Scientist: An isoleucine on one helix of our target, a bacterial EthD domain-containing protein, sits in the middle of the site that this 92-residue helical minibinder covers.

The target is: MFKAIILLKKKEDVTPEQFKDWWINSHSPKAAKLPNIRKLCFNLVENEGEKAFDGVAEQWFDSQEDFENAYASEIGQMVAADSISNVLKRERLFVKEHDII

The starting binder is: DLFLQREAVRMMDIIAGLKEEAKREGDFDGQILLRYYYTLIKRFRDQLANGELRDLSREERVEKFVDMVREIVKAIRDHLERVARERARRAQ

Backbone model:
């Protein structure tokens, strides 16, 4: 199992409500169509005040190769382009899960 | 529409050149955007060549191309302006 974490910072001229609407209602249906994605979870950051990031997406694939192939596809290219066009900053983290409980 | 096919190829060449510039400049997000726009234009060119757009009138095919190019040019311009602003901010 391969897991990626995507961190998103909204643009300064975008309200939290506008960010939520785009991310959950416009972007998430596109991301759900990523080829061979096994699980997708969008976490809205609820910290009050200034935040380093406004959204945290978790993506699970069977392998890193499947992740790379998904983002090389036309659907994956569109998903990435949609994020780049709509956010101030985004970062990808490739992680290994360690279940503690 | 051989003319539209040639114009699509011309636009693909421009985008490929911009992608190489983004690579040289270390603009990773730019490379991703330009790759996607290259893919969109290529699909349109292939649809023309395969006859997949024959149900559209000539005027509708031209309009589809023009609209697509306008959207791509705007997105590229907006991105390059953002990159330029970020570089100016960091130089201070």

Colleague: Every structure and binding change here is a model's prediction, not a measurement. Each design is made from the best so far, the incumbent, and compared with it.

Scientist: What does Arg77Ile, in the binder's third helix, do?

Colleague: Predicted affinity is about the same. Neither side chain makes steady contact with the target, and the starting design remains the incumbent.

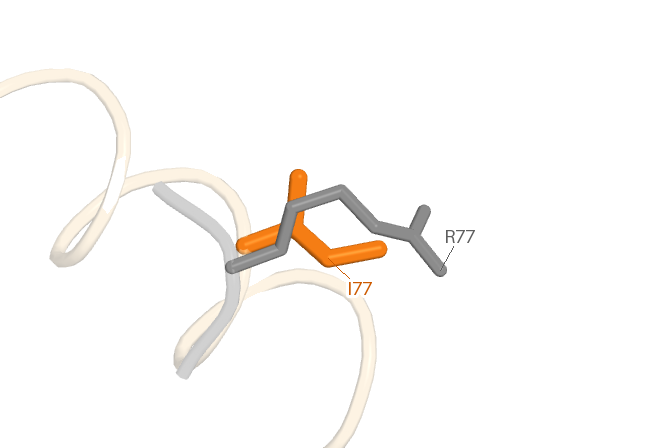
Arg77Ile, with the old side chain gray and the new one orange; target residues, blue in these close-ups, are too distant to appear here. Dashes in these pictures mark polar contacts in a single prediction; the description keeps to bonds found in a majority of the models.

Scientist: And Tyr37Met with Leu40Tyr, in the second helix?

Colleague: Together they are predicted to diminish binding greatly. Tyr37 only grazes the target's Ser85, and Leu40 its Glu74. The variant cannot be placed reliably, and those light contacts don't explain the loss.

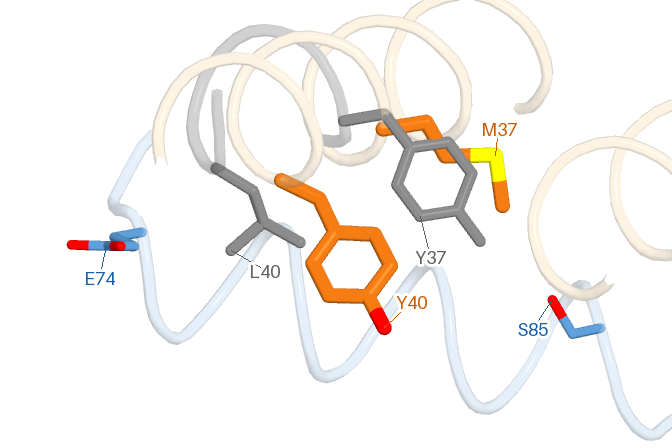
Tyr37Met and Leu40Tyr, with target Glu74 and Ser85.

Scientist: What about Asp29Tyr, in the same helix?

Colleague: Predicted affinity decreases sharply. Asp29 rests against the target's central isoleucine, Ile84, whereas the tyrosine variant has no dependable bound arrangement. The ring may be too bulky for this spot.

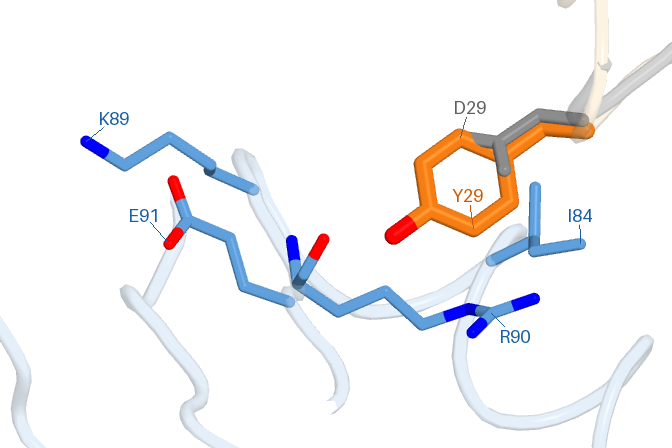
Asp29Tyr laid onto the earlier pose, with target Ile84, Lys89, Arg90 and Glu91.

Scientist: And Asp29Asn?

Colleague: That is predicted to boost binding greatly, and it becomes the incumbent. Asn29 stays against Ile84 and adds hydrogen bonds to the target's Arg90, including its backbone. An amide is about the size of the carboxylate but can donate hydrogen bonds as well as accept them, which may suit this strand. Elsewhere, binder Arg82 gains a hydrogen bond to the Ile84 backbone, while binder Arg43 loses its packing against target Glu74.

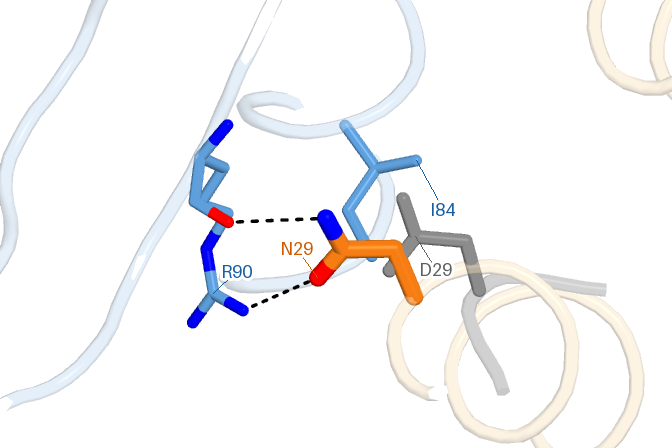
Asp29Asn, with target Ile84 and Arg90.

Scientist: How does Gln5Met, in the first helix, fare?

Colleague: Predicted binding is essentially unchanged, so Gln5 stays. Neither residue engages the target steadily. Binder Arg43 settles against Glu74 again, without evident benefit.

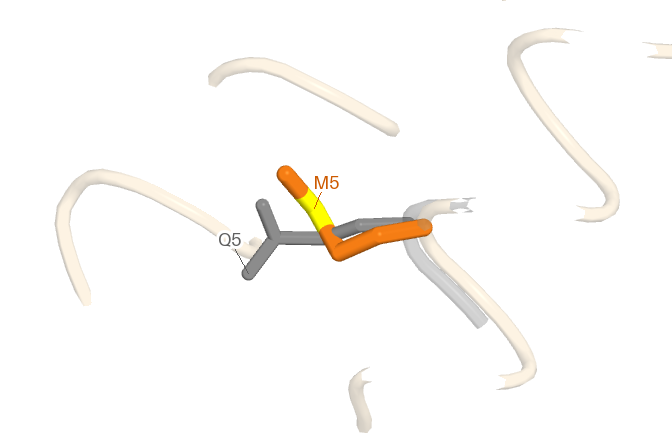
Gln5Met, with no target residue near enough to draw.

Scientist: What about Ile32Glu, in the second helix?

Colleague: Predicted affinity increases, and the change is carried forward. Ile32 lies against target Ile84; Glu32 instead meets Ala80 and forms salt bridges with the target's Arg90 and Arg92. Pairing with those positive charges seems worth more than the hydrophobic contact given up. Binder Asn29 also now leans on Arg90.

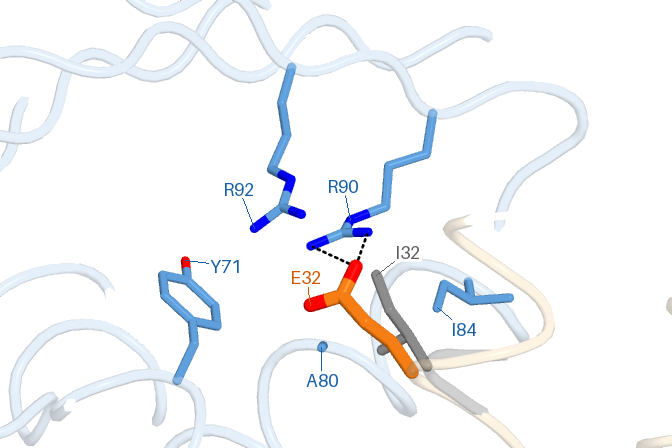
Ile32Glu, with target Ala80, Ile84, Arg90 and Arg92.

Scientist: And Leu33Phe with Arg43Leu, along that helix?

Colleague: The pair is predicted to diminish binding severely. In the incumbent, Leu33 nestles against target Ala81 and Ile84, and Arg43 forms a salt bridge with Glu74. No trustworthy pose emerges for the variant. Crowding by the ring, the missing charge, or both could be responsible.

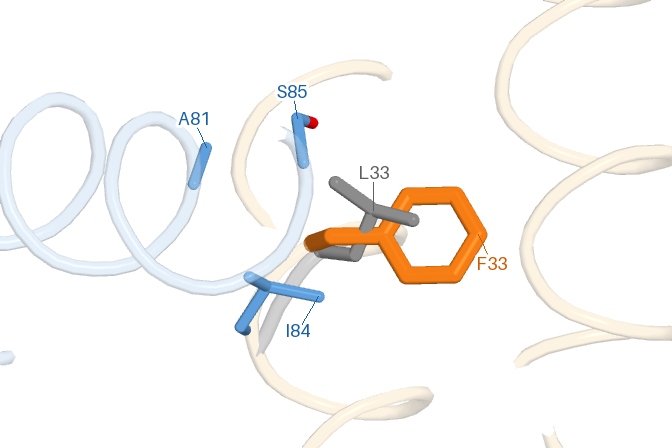
Leu33Phe laid onto the earlier pose, with target Ala81, Ile84 and Ser85.

Scientist: What happens with the reversal, Asn29Asp?

Colleague: Predicted affinity holds about level, and Asn29 stays. Aspartate keeps the packing against Ile84 and Arg90 and trades the hydrogen bonds for a salt bridge with Arg90, while binder Glu32 loses touch with Ala80. Asparagine's earlier advantage therefore appears to depend on which residue occupies binder position 32.

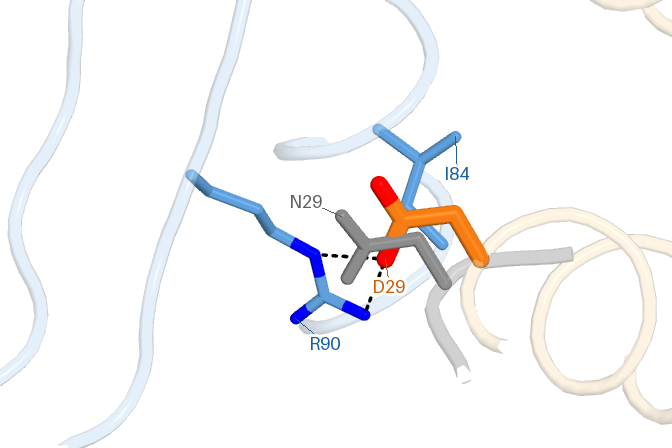
Asn29Asp, with target Ile84 and Arg90.

Scientist: And Glu32Lys?

Colleague: Predicted affinity decreases steeply. The glutamate that pairs with Arg90 and Arg92 gives way to a positive side chain, and the binder's placement becomes uncertain. Repulsion from those arginines is a likely reason.

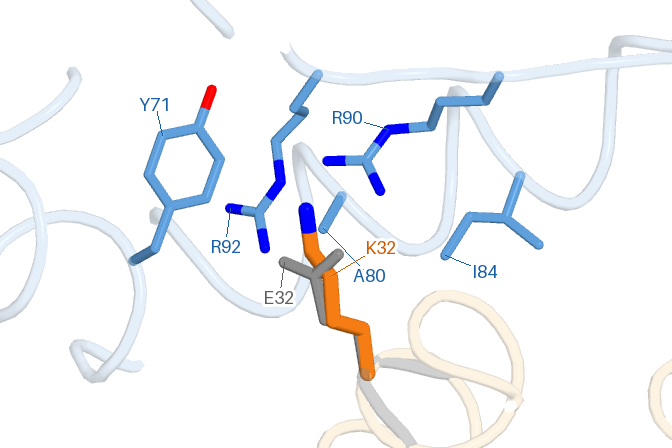
Glu32Lys laid onto the earlier pose, with target Ala80, Arg90 and Arg92.

Scientist: What does Thr39Gln, also in the second helix, do?

Colleague: It is predicted to diminish binding. Thr39 sits against target Glu74 and hydrogen-bonds to Gln77, whereas Gln39 merely brushes Gln77. Threonine's short reach probably puts its hydroxyl where the longer, more flexible glutamine cannot easily put its amide.

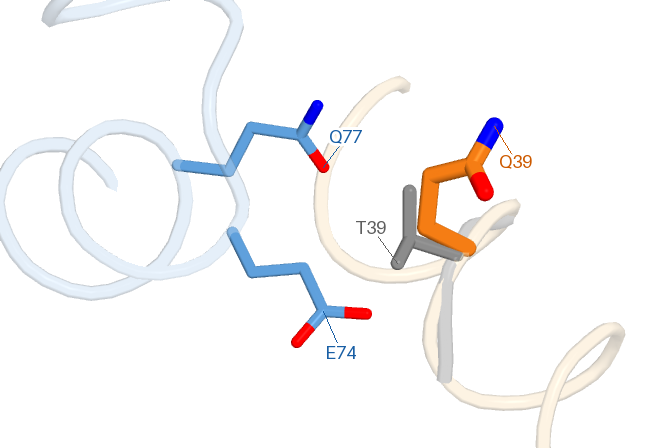
Thr39Gln, with target Glu74 and Gln77.

Scientist: How about Glu32His with Leu33Tyr?

Colleague: There is a large decrease in predicted affinity. Histidine lacks the negative charge that pairs with Arg90 and Arg92, and tyrosine is much bigger than the leucine lying on Ala81 and Ile84. Either could matter, and the modelled complex is too uncertain to show new contacts.

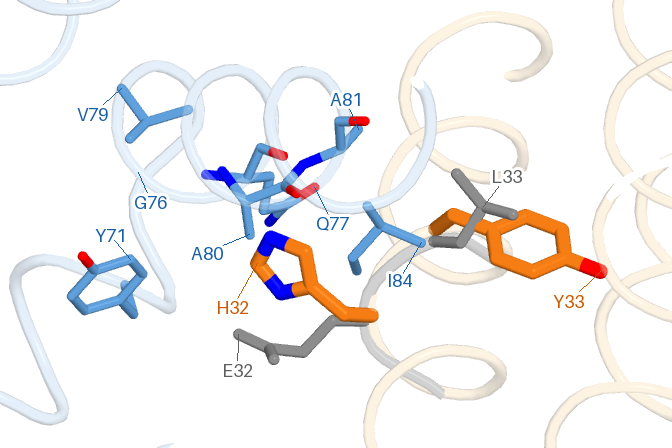
Glu32His and Leu33Tyr laid onto the earlier pose, with target residues including Tyr71, Ala80, Ala81 and Ile84.

Scientist: And Glu32Asp with Leu33Phe?

Colleague: This design is predicted to diminish binding greatly. The shorter Asp32 keeps Ala80 and the salt bridge to Arg90 but misses Arg92; Phe33 keeps Ile84 but loses Ala81. Binder Phe28 now meets Arg92, while Thr39 leaves Glu74. Binder Arg82 loses both its hydrogen bond to Ile84 and its closeness to target Lys11. The fit seems broadly disturbed, though neither change can be singled out.

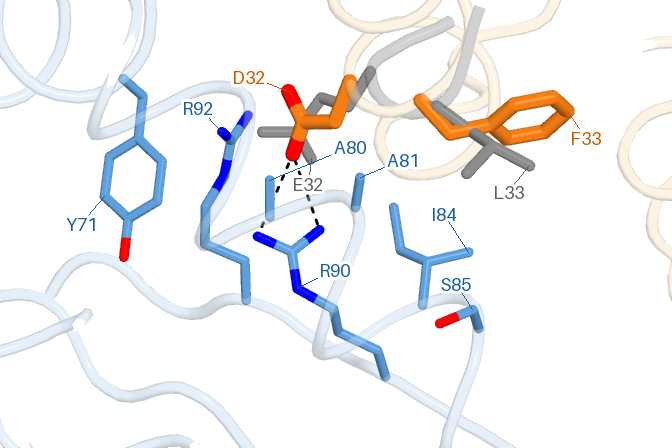
Glu32Asp and Leu33Phe, with target Ala80, Ala81, Ile84, Arg90 and Arg92.

Scientist: What about nearby Arg35Gln?

Colleague: Predicted binding hardly moves, so the incumbent stands. Arg35 lies along target Ala72 and Gln77, and glutamine retains only Gln77. The Ala72 contact appears dispensable.

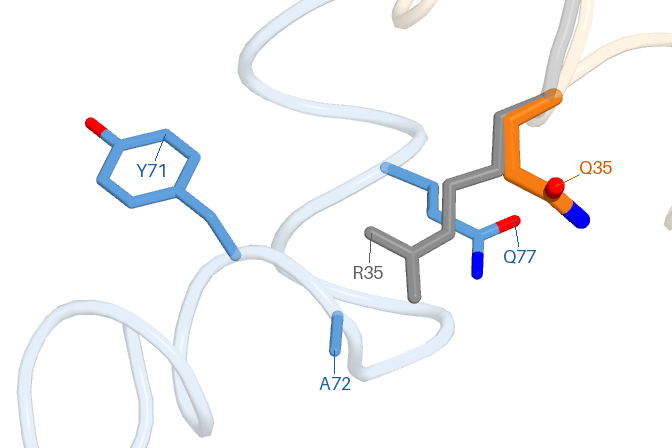
Arg35Gln, with target Tyr71, Ala72 and Gln77.

Scientist: And Leu33Lys?

Colleague: Predicted affinity decreases greatly. Where leucine covers Ala81 and Ile84, lysine only skims Ile84, and the binder shifts. Its Phe28 lands on target Phe67, Glu68 and Tyr71, while Asn29 loses Ile84 and its hydrogen bonds to Arg90. Burying a charge on this nonpolar patch is probably too costly.

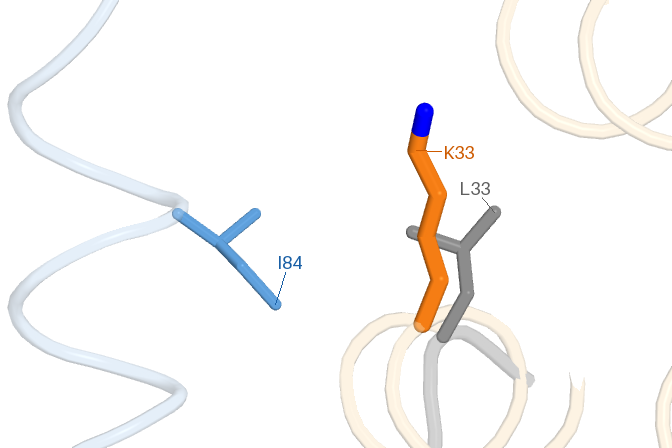
Leu33Lys, with the old binder laid onto the new pose and target Ile84 drawn.

Scientist: What do Ala75Lys and Arg82Lys do together in the third helix?

Colleague: They are predicted to boost binding, and both enter the incumbent. Ala75 has no steady contact, and Lys75 just reaches target Ser85. Lys82 keeps arginine's packing against Leu88 and its hydrogen bond to the Ile84 backbone, adds another to the Val87 backbone, and avoids the close approach to the target's positive Lys11. That suggests a better fit at position 82, but neither change is tested alone.

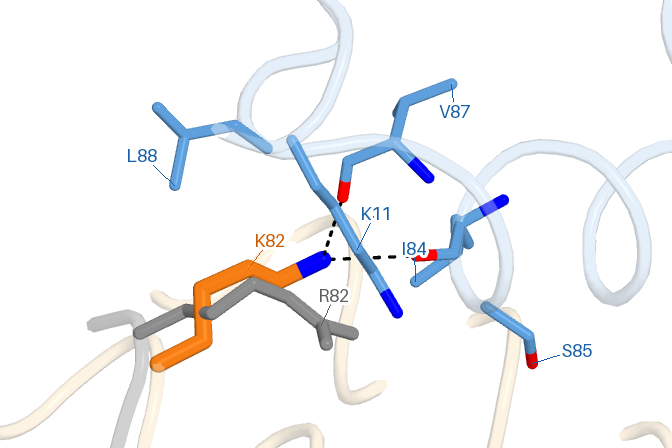
Arg82Lys, with target Lys11, Ile84, Val87 and Leu88.

Scientist: How does Asn29Asp fare in this background?

Colleague: Predicted affinity is much the same, and Asn29 remains. Again a salt bridge replaces the hydrogen bonds to Arg90, perhaps compensating for them. Asp29 keeps Ile84 but loses the packing against Arg90, and binder Glu32 slips off Ala80.

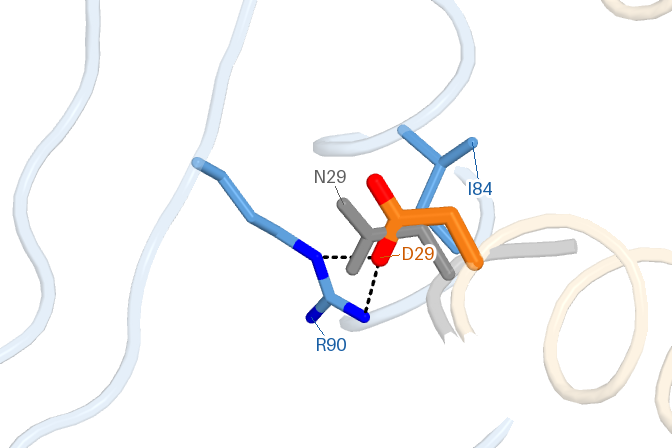
Asn29Asp, beside target Ile84 and Arg90.

Scientist: And Asn29Asp with Ile76Thr, in the third helix?

Colleague: There is no appreciable change in predicted binding, so neither is kept. Asp29 lies against Ile84 and Arg90, with the same exchange of hydrogen bonds for a salt bridge. Binder position 76 has no steady target contact with either side chain.

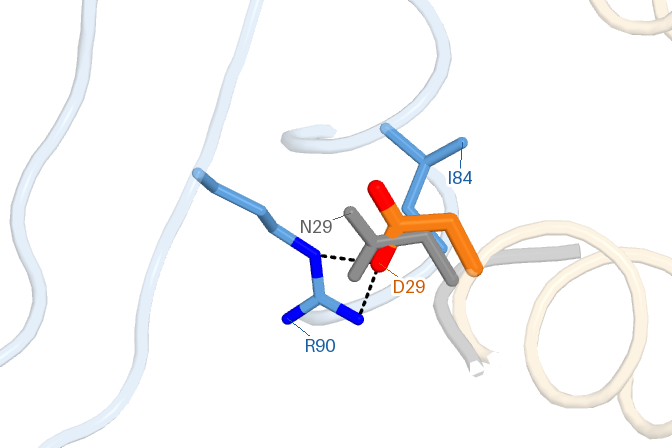
Asn29Asp, shown with target Ile84 and Arg90.

Scientist: What about His79Ile, also in the third helix?

Colleague: It is predicted to diminish binding greatly. His79 touches target Ile84 only lightly, and Ile79 makes no steady contact. However, binder Lys82 loses its hydrogen bonds to the Ile84 and Val87 backbones and its packing against Leu88. Histidine may help position this stretch of helix.

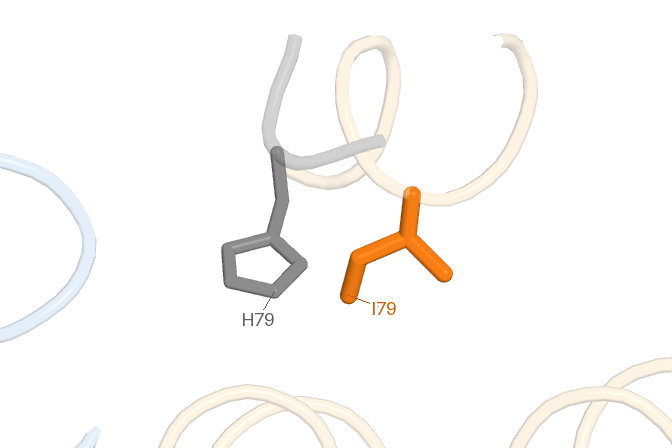
His79Ile, with the old binder laid onto the new pose and no target residue near enough to draw.

Scientist: Which design ranks best overall?

Colleague: The one carrying Asp29Asn, Ile32Glu, Ala75Lys and Arg82Lys. Its predicted affinity is far above the start's, and its interface is modelled with confidence.

Its sequence is: DLFLQREAVRMMDIIAGLKEEAKREGDFNGQELLRYYYTLIKRFRDQLANGELRDLSREERVEKFVDMVREIVKKIRDHLEKVARERARRAQ

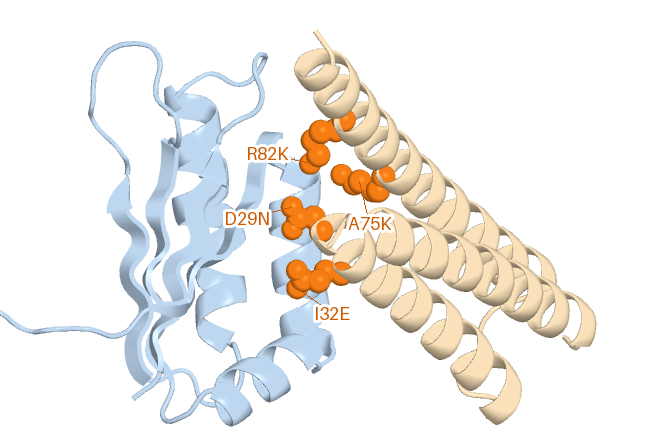
The whole final complex, with the target pale blue, the binder pale orange and side chains that differ from the start as orange spheres.

Scientist: So what does this target want from a binder?

Colleague: The predictions favor a second helix that covers the nonpolar patch at target Ala81 and Ile84 and offers polar partners around it. That means leucine at binder position 33, glutamate at 32 to reach Arg90 and Arg92, and threonine at 39 for Glu74 and Gln77. Position 29 suits a compact polar residue: asparagine, or aspartate once Glu32 is present. Binder Tyr36 lies on target Gln77, Met78 and Ala81, and Arg43 pairs with Glu74, though no design isolates their contributions. On the third helix, the predictions favor keeping His79, along with the Lys75 and Lys82 pair, of which Lys82 bonds to the target backbone.

They disfavor lysine at 32 or 33, tyrosine at 29, glutamine at 39 and isoleucine at 79. Aromatic rings at 33 also look risky, although they appear only alongside other changes. Even lightly touching positions deserve caution, since changing 79, or 37 and 40 together, sharply decreases predicted affinity.